# A nanobody against an archaeal Roadblock/LAMTOR2 domain

The target is a Roadblock/LAMTOR2 domain-containing protein from unclassified Candidatus Bathyarchaeota, possibly just one domain of it: MEECGVVKAGELREVLNSIRDEVPGIRALAVISYDGFVIESFMPSSVDEDLMAAMGSSVLSIAERMGLDLRLGNFELGIVAGSDGYLLLTRAGREAILMVLVNKEVKLGVALYSVKRAAVKVAKALEGVSVEELIASRWAEMA

The starting nanobody is: DVQLQASGGGSVQAGGSLRLSCVASQNTQTHFLLGWYRQVPGSQRERVALIGKDIRTPAGSVEGRFTISRDNAKNSIYLQMNNLKPEDSAVYYCRASEPIYYWGQGTQVTVSS

In silico complex, binder last:
């Protein structure tokens, strides 16, 4: 099979493009690893993606611990609701988290539905893909 | 405020090695040391190596000559730099996962040919 990691990186980017078009009021989105690496993102240049991924990983760690202690099962979805927007974090397969930032004006129920659908698409795009290779490929794209 | 202290820089001939250290003054449940960046005067800072929150996370490194590691007990990360080249000369900074950017003074690495 030809260079699966490179093909899968392009597929993930295309999936994120479609999600960006589907989610109403979207401001930013990213797929991160549990350890806080960016796998792929679409963020404004004013946003430090490395920092956002690290912070998302920390939120996930706390949420997973709370879920275990309260017997909620595995982490599926977290919401950080601010006065100016929502950050949604959702499991996307076994090795990744989808982070989506939306405007405050978006109805939360609509955002939740859209992000859950998006997470399924991301999980499918990551099937059989090495997250480490995707992260390495992203480093290679830096000019 | 979390303060970062980077050290271990210095002058070395090409082909030599240096080990950089970074210690954080405090550690909290939501903050961890993220990795190393470097800057040559007149350029933007560039990523050198990132390390994940867990010990098992592989490093994101510019080249195979650099190895990053973490010691959570000492609130520290390290960058082992081998086979140094003149183009590696820069100020090296460590970074934590903090919303407020604290780069500190960094540590100068100078590699002579």
């Amino acid at each position: 099979m030809e260079e699966c990691g490179v093909v899968k990186a392009g597929e993930l980017r295309e999936v994120l493009n479609s999600i960006r078009d589907e989610v109403p009021g979207i401001r930013a989105l990213a797929v991160i690893s549990y350890d806080g690496f960016v796998i792929e993102s679409f963020m404004p240049s004013s946003v430090d993606e490395d920092l956002m991924a690290a912070m998302g990983s920390s939120v996930l760690s706390i949420a997973e611990r709370m879920g275990l202690d309260l017997r909620l099962g595995n982490f599926e979805l977290g919401i950080v609701a601010g006065s100016d927007g929502y950050l949604l974090l959702t499991r996307a397969g076994r090795e990744a988290i989808l982070m989506v930032l939306v405007n405050k004006e978006v109805k939360l129920g609509v955002a939740l539905y859209s992000v859950k659908r998006a997470a399924v698409k991301v999980a499918k795009a990551l099937e059989g893909v090495s997250v480490e290779e995707l992260i390495a490929s992203r480093w290679a794209e830096m000019a | 405020d979390v303060q970062l202290q980077a050290s271990g820089g210095g002058s070395v001939q090409a082909g030599g090695s240096l080990r950089l250290s970074c210690v954080a003054s405090q550690n909290t449940q939501t903050h961890f040391l993220l990795g190393w960046y470097r800057q040559v005067p007149g350029s933007q800072r560039e990523r050198v190596a990132l390390i994940g929150k867990d010990i098992r996370t592989p490093a994101g490194s510019v080249e195979g000559r650099f190895t990053i590691s973490r010691d959570n007990a000492k609130n520290s990360i390290y960058l082992q730099m081998n086979n140094l080249k003149p183009e590696d000369s820069a100020v090296y900074y460590c970074r934590a996962s903090e919303p407020i950017y604290y780069w500190g003074q960094g540590t100068q690495v100078t590699v002579s040919s």

The site takes in the target's Tyr34–Phe37 loop, a mostly helical stretch from Asp48 to Glu64, and the C-terminal region from Glu132 onward. Numbering runs sequentially along each chain, not by an antibody scheme.

Every structure and outcome here is computed, not measured. Each variant is built on and compared with the template, the best design so far. The first template is the starting nanobody, which has no reliable modelled placement on the target.

## CDR2 and the neighbouring loops

Q: What effect does K53E have on affinity?

A: Predicted affinity decreases. The change reverses a charge in CDR2. Added negative charge may be unwelcome at a site rich in acidic residues, but neither design docks convincingly, so this is only a guess.

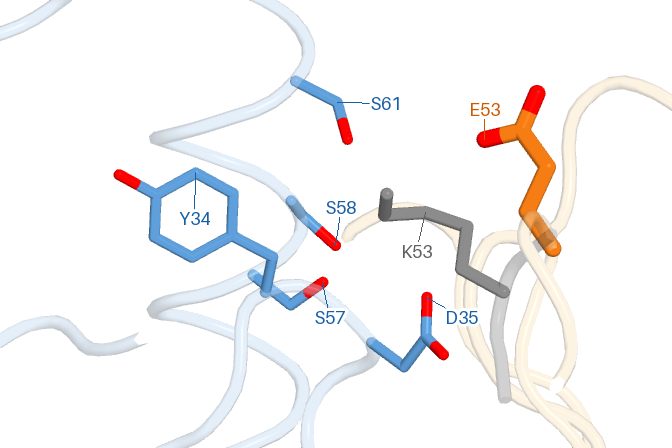
K53E near target Tyr34, Asp35 and Ser57, with the old side chain gray, the new one orange and target residues blue. Dashes in these pictures mark polar contacts in a single prediction; some don't hold up in repeat predictions, and the text doesn't count them.

Q: Is G52N+K53S+E98F a stronger binder than the template?

A: No, it is predicted to be weaker. CDR2 gains small polar side chains in place of glycine and lysine, and CDR3 trades an acid for an aromatic ring. Without a dependable pose, contacts cannot explain the result.

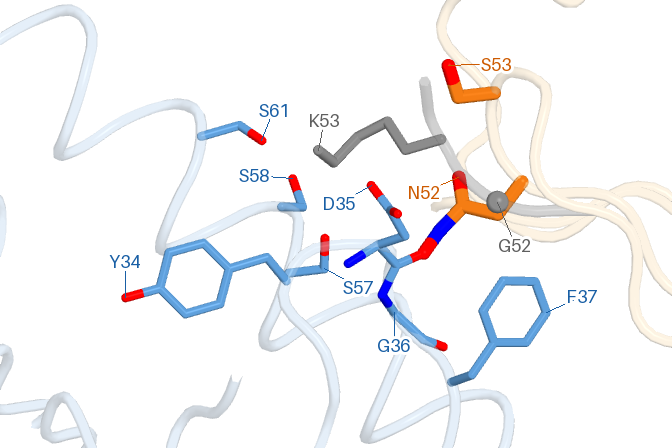
K53S and G52N with target Tyr34, Asp35, Gly36 and Phe37.

Q: What does L34F+L50T mean for target engagement?

A: Probably weaker engagement. A CDR1 leucine becomes bulkier and a CDR2 leucine smaller and more polar. The placement remains uncertain, so neither change can be blamed.

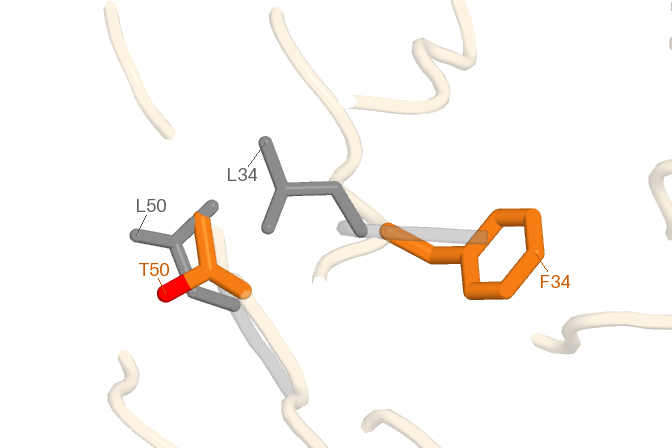
L50T and L34F, with the old binder laid onto the new pose and no target residue close enough to draw.

Q: For binding, is L50I+P58G an upgrade or a downgrade?

A: A predicted downgrade. Both changes lie in CDR2, where glycine should make the backbone more flexible than proline does. There is again no settled interface to interpret.

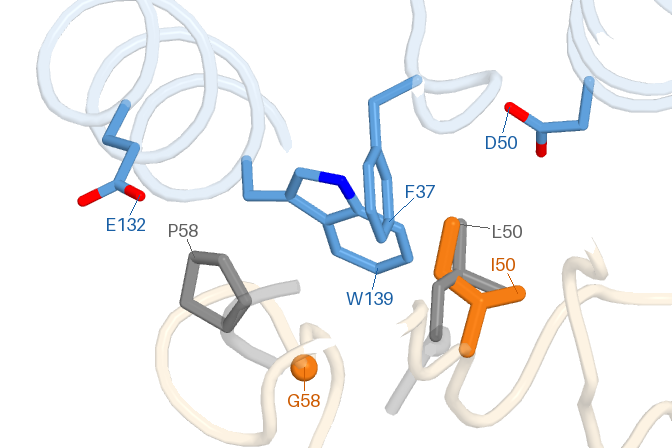
L50I and P58G with target Phe37, Asp50, Glu132 and Trp139.

Q: How does T57R+P58V+E98F affect affinity?

A: Predicted affinity increases, and a credible pose appears. In CDR2, Arg57 lies against target Phe37, Ile135, Ala136 and Trp139, while Val58 grazes Trp139. In CDR3, Phe98 meets target Ser58 and Ile62. Arginine's long stem and flat tip plausibly suit an aromatic patch, though the credit cannot be divided among the changes. This variant becomes the template.

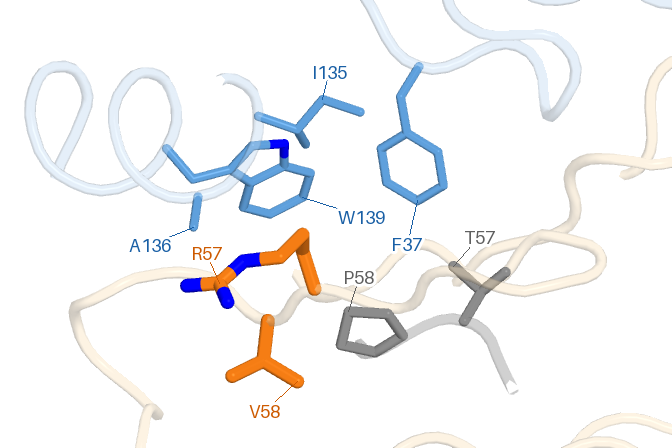
T57R and P58V with target Phe37, Ile135, Ala136 and Trp139, the old binder laid onto the new pose.

## Around the target's Asp35 loop and C-terminal helix

Q: Does L33Q+K53S+I55A bind more strongly than the template?

A: No, the prediction is weaker binding, and the pose becomes unreliable. In the template, CDR1 Leu33 rests on target Gly36, Phe37 and Ala54. CDR2 Lys53 and Ile55 make backbone hydrogen bonds to target Asp35, and Ile55 also contacts target Phe37 and Glu132. Stripping away this much nonpolar surface at once may undermine the fit.

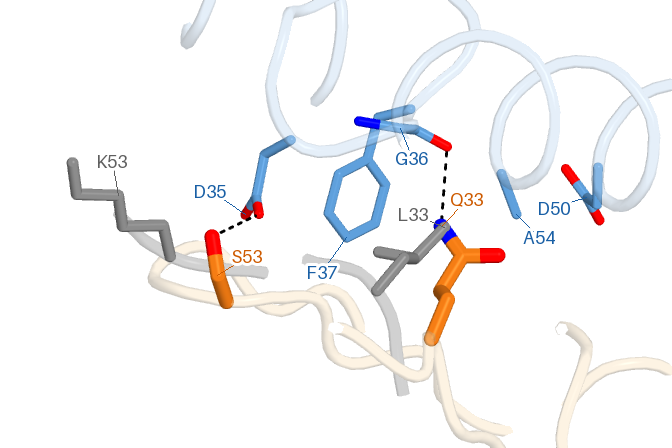
L33Q and K53S with target Asp35, Gly36, Phe37 and Ala54.

Q: What follows from G52N+D54R+R56S for engagement?

A: Probably much stronger engagement. The template holds its Asp54 near target Asp35, a like charge. Arg54 instead forms a salt bridge with Asp35, hydrogen-bonds to the backbone of target Tyr34 and contacts target Ser57. Asn52 hydrogen-bonds to the Asp35 backbone, which glycine only brushed. Binder position 56 skims target Phe37 before and after.

The pose shifts: binder Phe32 reaches target Met55, and binder Leu33 leaves target Phe37 for Asp50 and Leu51. Binder Ile55 loses its backbone bond to Asp35. Turning repulsion into attraction is a likely contributor, but it is not tested alone. All three changes enter the template.

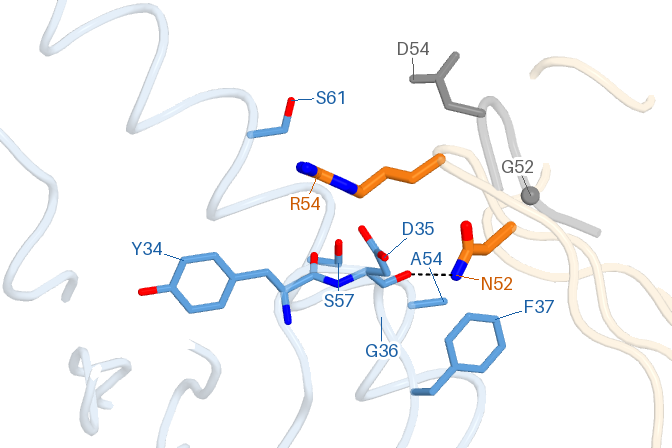
D54R and G52N with target Tyr34, Asp35 and Ser57, the old binder laid onto the new pose.

Q: Is R57N+S97D+Y101L an upgrade or a downgrade?

A: A large predicted downgrade, with a shifted pose. Binder Asn57 still touches target Phe37 and Trp139, but loses arginine's contact with Ile135 and its salt bridge and hydrogen bond to Glu132. In CDR3, Asp97 stays on target Leu51, a poor partner for a charge, while Leu101 gives up tyrosine's hold on target Asp48 and Leu51. Any of these could contribute.

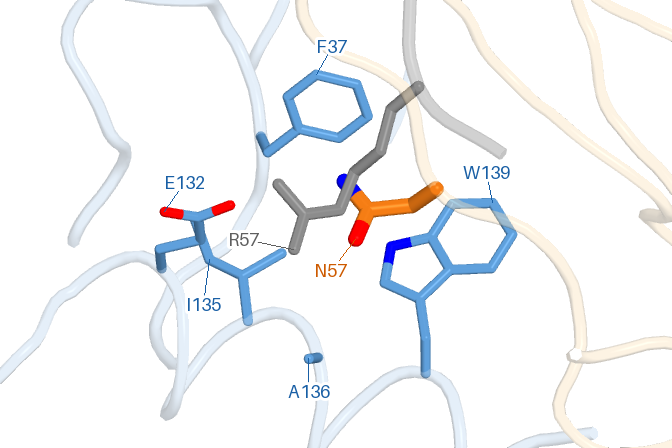
R57N with target Phe37, Glu132, Ile135 and Trp139.

Q: What does K53H+R57H+R95L do to affinity?

A: Predicted affinity falls sharply, and no trustworthy pose remains. Binder Lys53 only grazes target Ser58 in the template, but Arg57 pairs with target Glu132 and CDR3 Arg95 with target Asp48. Histidine is short and mostly neutral, and leucine has no charge, so losing these salt bridges is a plausible cause.

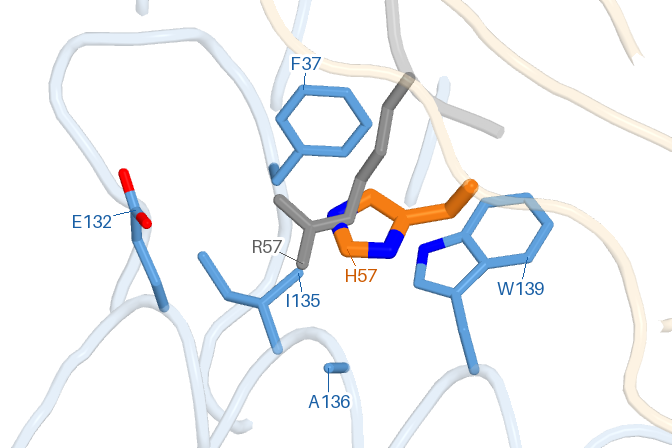
R57H with target Phe37, Glu132, Ile135 and Trp139.

## Where the three CDRs meet the target

Q: Is Y101I a stronger binder than the template?

A: Yes, it is predicted to be stronger. CDR3 Tyr101 hydrogen-bonds to the backbone of target Asp48 and leans on Asp48 and Leu51. Ile101 keeps only the packing against Asp48. The contacts do not explain the gain, but they suggest that the tyrosine's hydrogen bond is dispensable. Ile101 is carried forward.

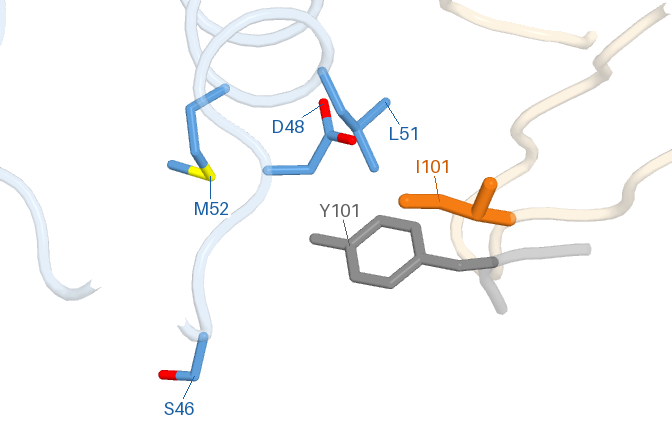
Y101I with target Ser46, Asp48, Leu51 and Met52.

Q: How does engagement respond to I55S+I100S?

A: It is probably stronger. CDR2 Ile55 presses a nonpolar side chain against target Asp35 and Phe37. Ser55 gives up Phe37 but hydrogen-bonds to Asp35, and a hydroxyl seems a better neighbour for that acid. Binder Asn52 gains a bond to the target's Gly36 backbone, while binder Arg57 loses its bond to the Glu132 backbone. CDR3 position 100 has no lasting contact either way, though an indirect effect is possible. Both serines join the template.

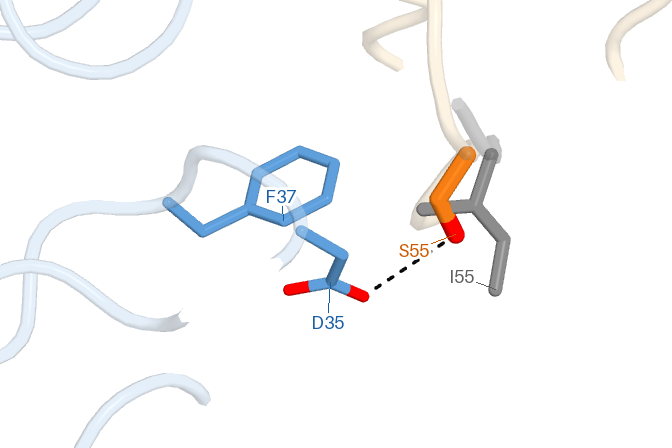
I55S with target Asp35 and Phe37.

Q: Is F32M an upgrade or a downgrade for binding?

A: A predicted downgrade. CDR1 Phe32 covers target Met55 and Ser58, whereas Met32 reaches only Met55. The broad ring may fit this helix face better than a flexible chain does. A new salt bridge from binder Arg57 to target Asp35 does not make up the difference.

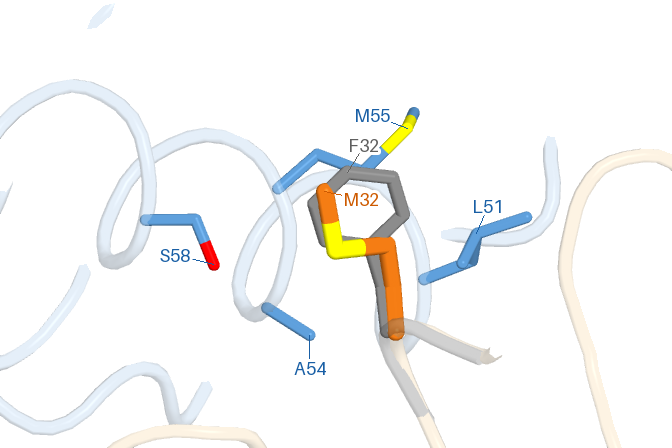
F32M with target Leu51, Ala54, Met55 and Ser58.

## The CDR2 face and the CDR1 edge

Q: What is the effect of S55G+R57S+V58Y on affinity?

A: Predicted affinity decreases greatly. Binder Gly55 has no hydroxyl to offer target Asp35. Binder Ser57 keeps target Phe37 and Trp139 but loses Ile135 and the Glu132 salt bridge, and the larger Tyr58 merely brushes target Ala136 and Trp139. Binder Arg54, which in this template pairs with target Glu64, loses that bridge too. The lost polar links probably add up.

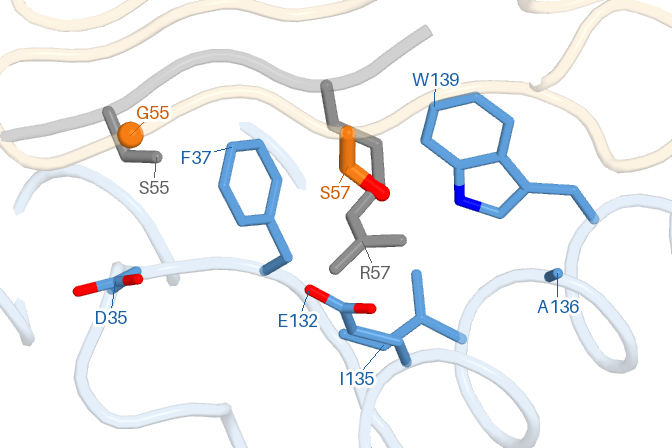
R57S and S55G with target Asp35, Phe37, Glu132 and Trp139.

Q: Does T30R+F32M+A59N bind more strongly than the template?

A: No, the prediction is about equal. CDR1 position 30 makes no stable contact as threonine or arginine, Met32 again misses target Ser58, and CDR2 Asn59 rests on target Trp139 as alanine does. Since F32M alone is unfavorable, the other changes may offset it, but the contacts do not show how. The template stays.

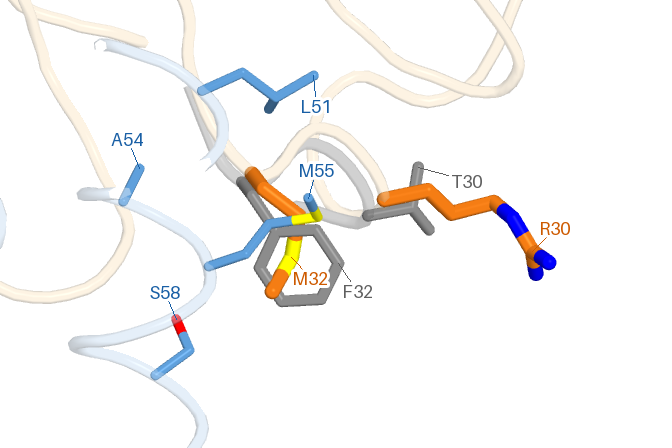
F32M and T30R with target Leu51, Ala54, Met55 and Ser58.

Q: What consequence does L50N+R54H+S56Y have for engagement?

A: Probably weaker engagement. Binder Asn50 keeps leucine's contact with target Trp139 and hydrogen-bonds to target Asp50, while Tyr56, like serine, only skims target Phe37. Binder His54 touches target Asp35 and bonds to target Ser57, but lacks arginine's links to Tyr34 and Glu64. The bonds from binder Ser55 to target Asp35 and from framework Arg47 to target Glu49 also vanish. These losses appear to outweigh the new hydrogen bonds.

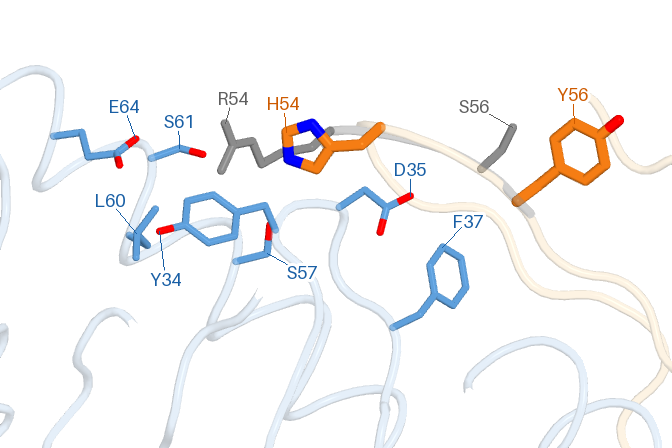
R54H and S56Y with target Tyr34, Asp35, Phe37, Ser57 and Glu64.

Q: Is R57G an upgrade or a downgrade?

A: A large predicted downgrade. Without a side chain, binder position 57 makes only glancing contact with target Phe37 and Trp139 and loses Ile135 and Glu132. Binder Ser55 also lets go of target Asp35. This lone change shows how much the prediction depends on Arg57, probably for packing, charge and support of the surrounding loop.

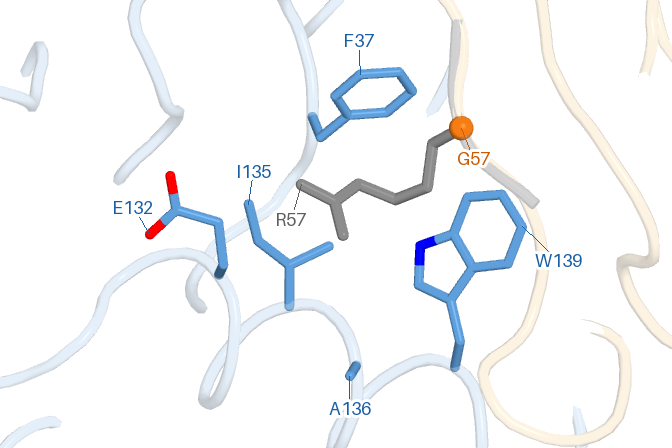
R57G with target Phe37, Glu132, Ile135 and Trp139.

Q: How does R54K+R57M+V58I affect affinity?

A: Predicted affinity decreases. Binder Lys54 hydrogen-bonds to target Tyr34, Ser57 and Ser61 but does not bridge to Glu64. Binder Met57 covers target Phe37, Ile135, Ala136 and Trp139 but cannot pair with Glu132. Ile58, like valine, grazes Trp139, and binder Ser55 loses its bond to target Asp35. Retained packing may explain why the drop is smaller than with glycine at 57, yet it does not seem to replace the salt bridges.

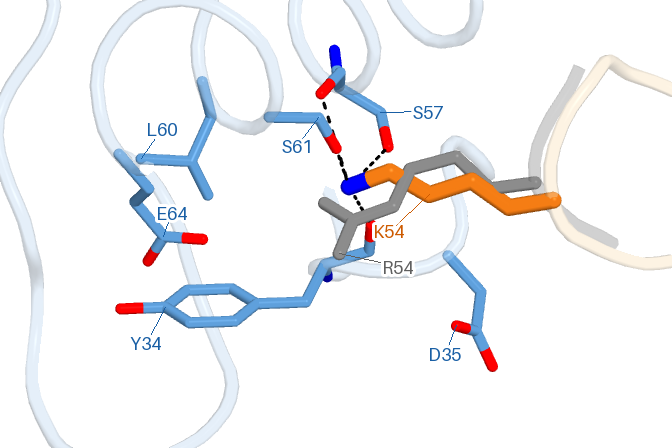
R54K with target Tyr34, Ser57, Ser61 and Glu64.

Q: Is L34M+A59N a stronger binder than the template?

A: No, it is predicted to be equivalent. CDR1 position 34 has no persistent target contact as leucine or methionine, and binder Asn59 preserves alanine's contact with target Trp139. Both positions appear to tolerate these changes, and the template stays.

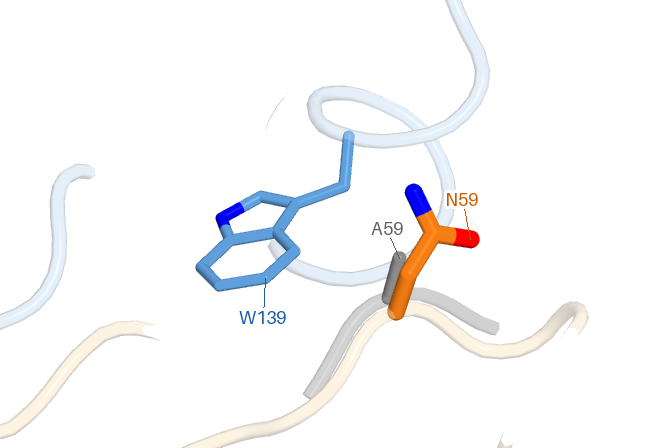
A59N with target Trp139.

## What this target wants from a binder

The best design carries G52N+D54R+I55S+R56S+T57R+P58V+E98F+I100S+Y101I. It has a confident modelled interface and is predicted to bind far better than the start.

Its sequence is: DVQLQASGGGSVQAGGSLRLSCVASQNTQTHFLLGWYRQVPGSQRERVALINKRSSRVAGSVEGRFTISRDNAKNSIYLQMNNLKPEDSAVYYCRASFPSIYWGQGTQVTVSS

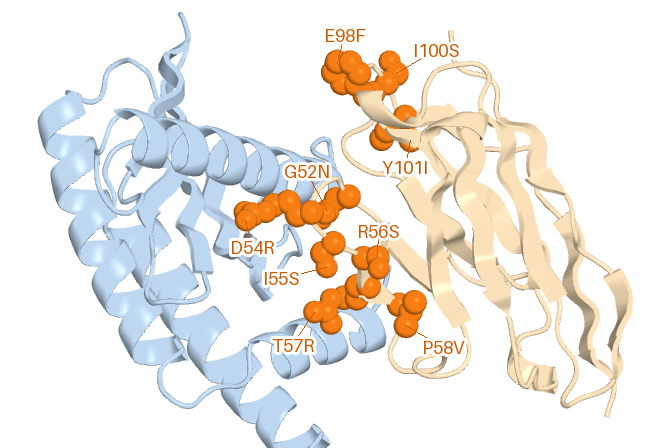
The final complex, with the target pale blue, the binder pale orange and side chains that differ from the start as orange spheres.

The predictions favor positive charges facing the target's acids. Binder Arg57 has the clearest support, pairing with target Glu132 while lying across Phe37, Ile135 and Trp139. Binder Arg54 pairs with target Glu64, Arg95 with Asp48, and framework Arg47 with Glu49 and Asp50, despite sitting near target Arg138.

They also favor small polar side chains, binder Asn52 and Ser55, that hydrogen-bond to the target's Asp35–Gly36 loop. Nonpolar contacts complete the fit: binder Phe32 and Leu33 on the helix bearing target Leu51 and Met55, and binder Leu50 and Ala59 on target Trp139. At binder position 101, isoleucine is preferred to tyrosine.

The predictions argue against a short or uncharged residue at binder position 57, an acid beside target Asp35, and methionine as a lone replacement for binder Phe32. Variants that give up Arg54 or Ser55 also fare worse, though always with other changes. Larger residues at binder positions 56 and 58 add little contact.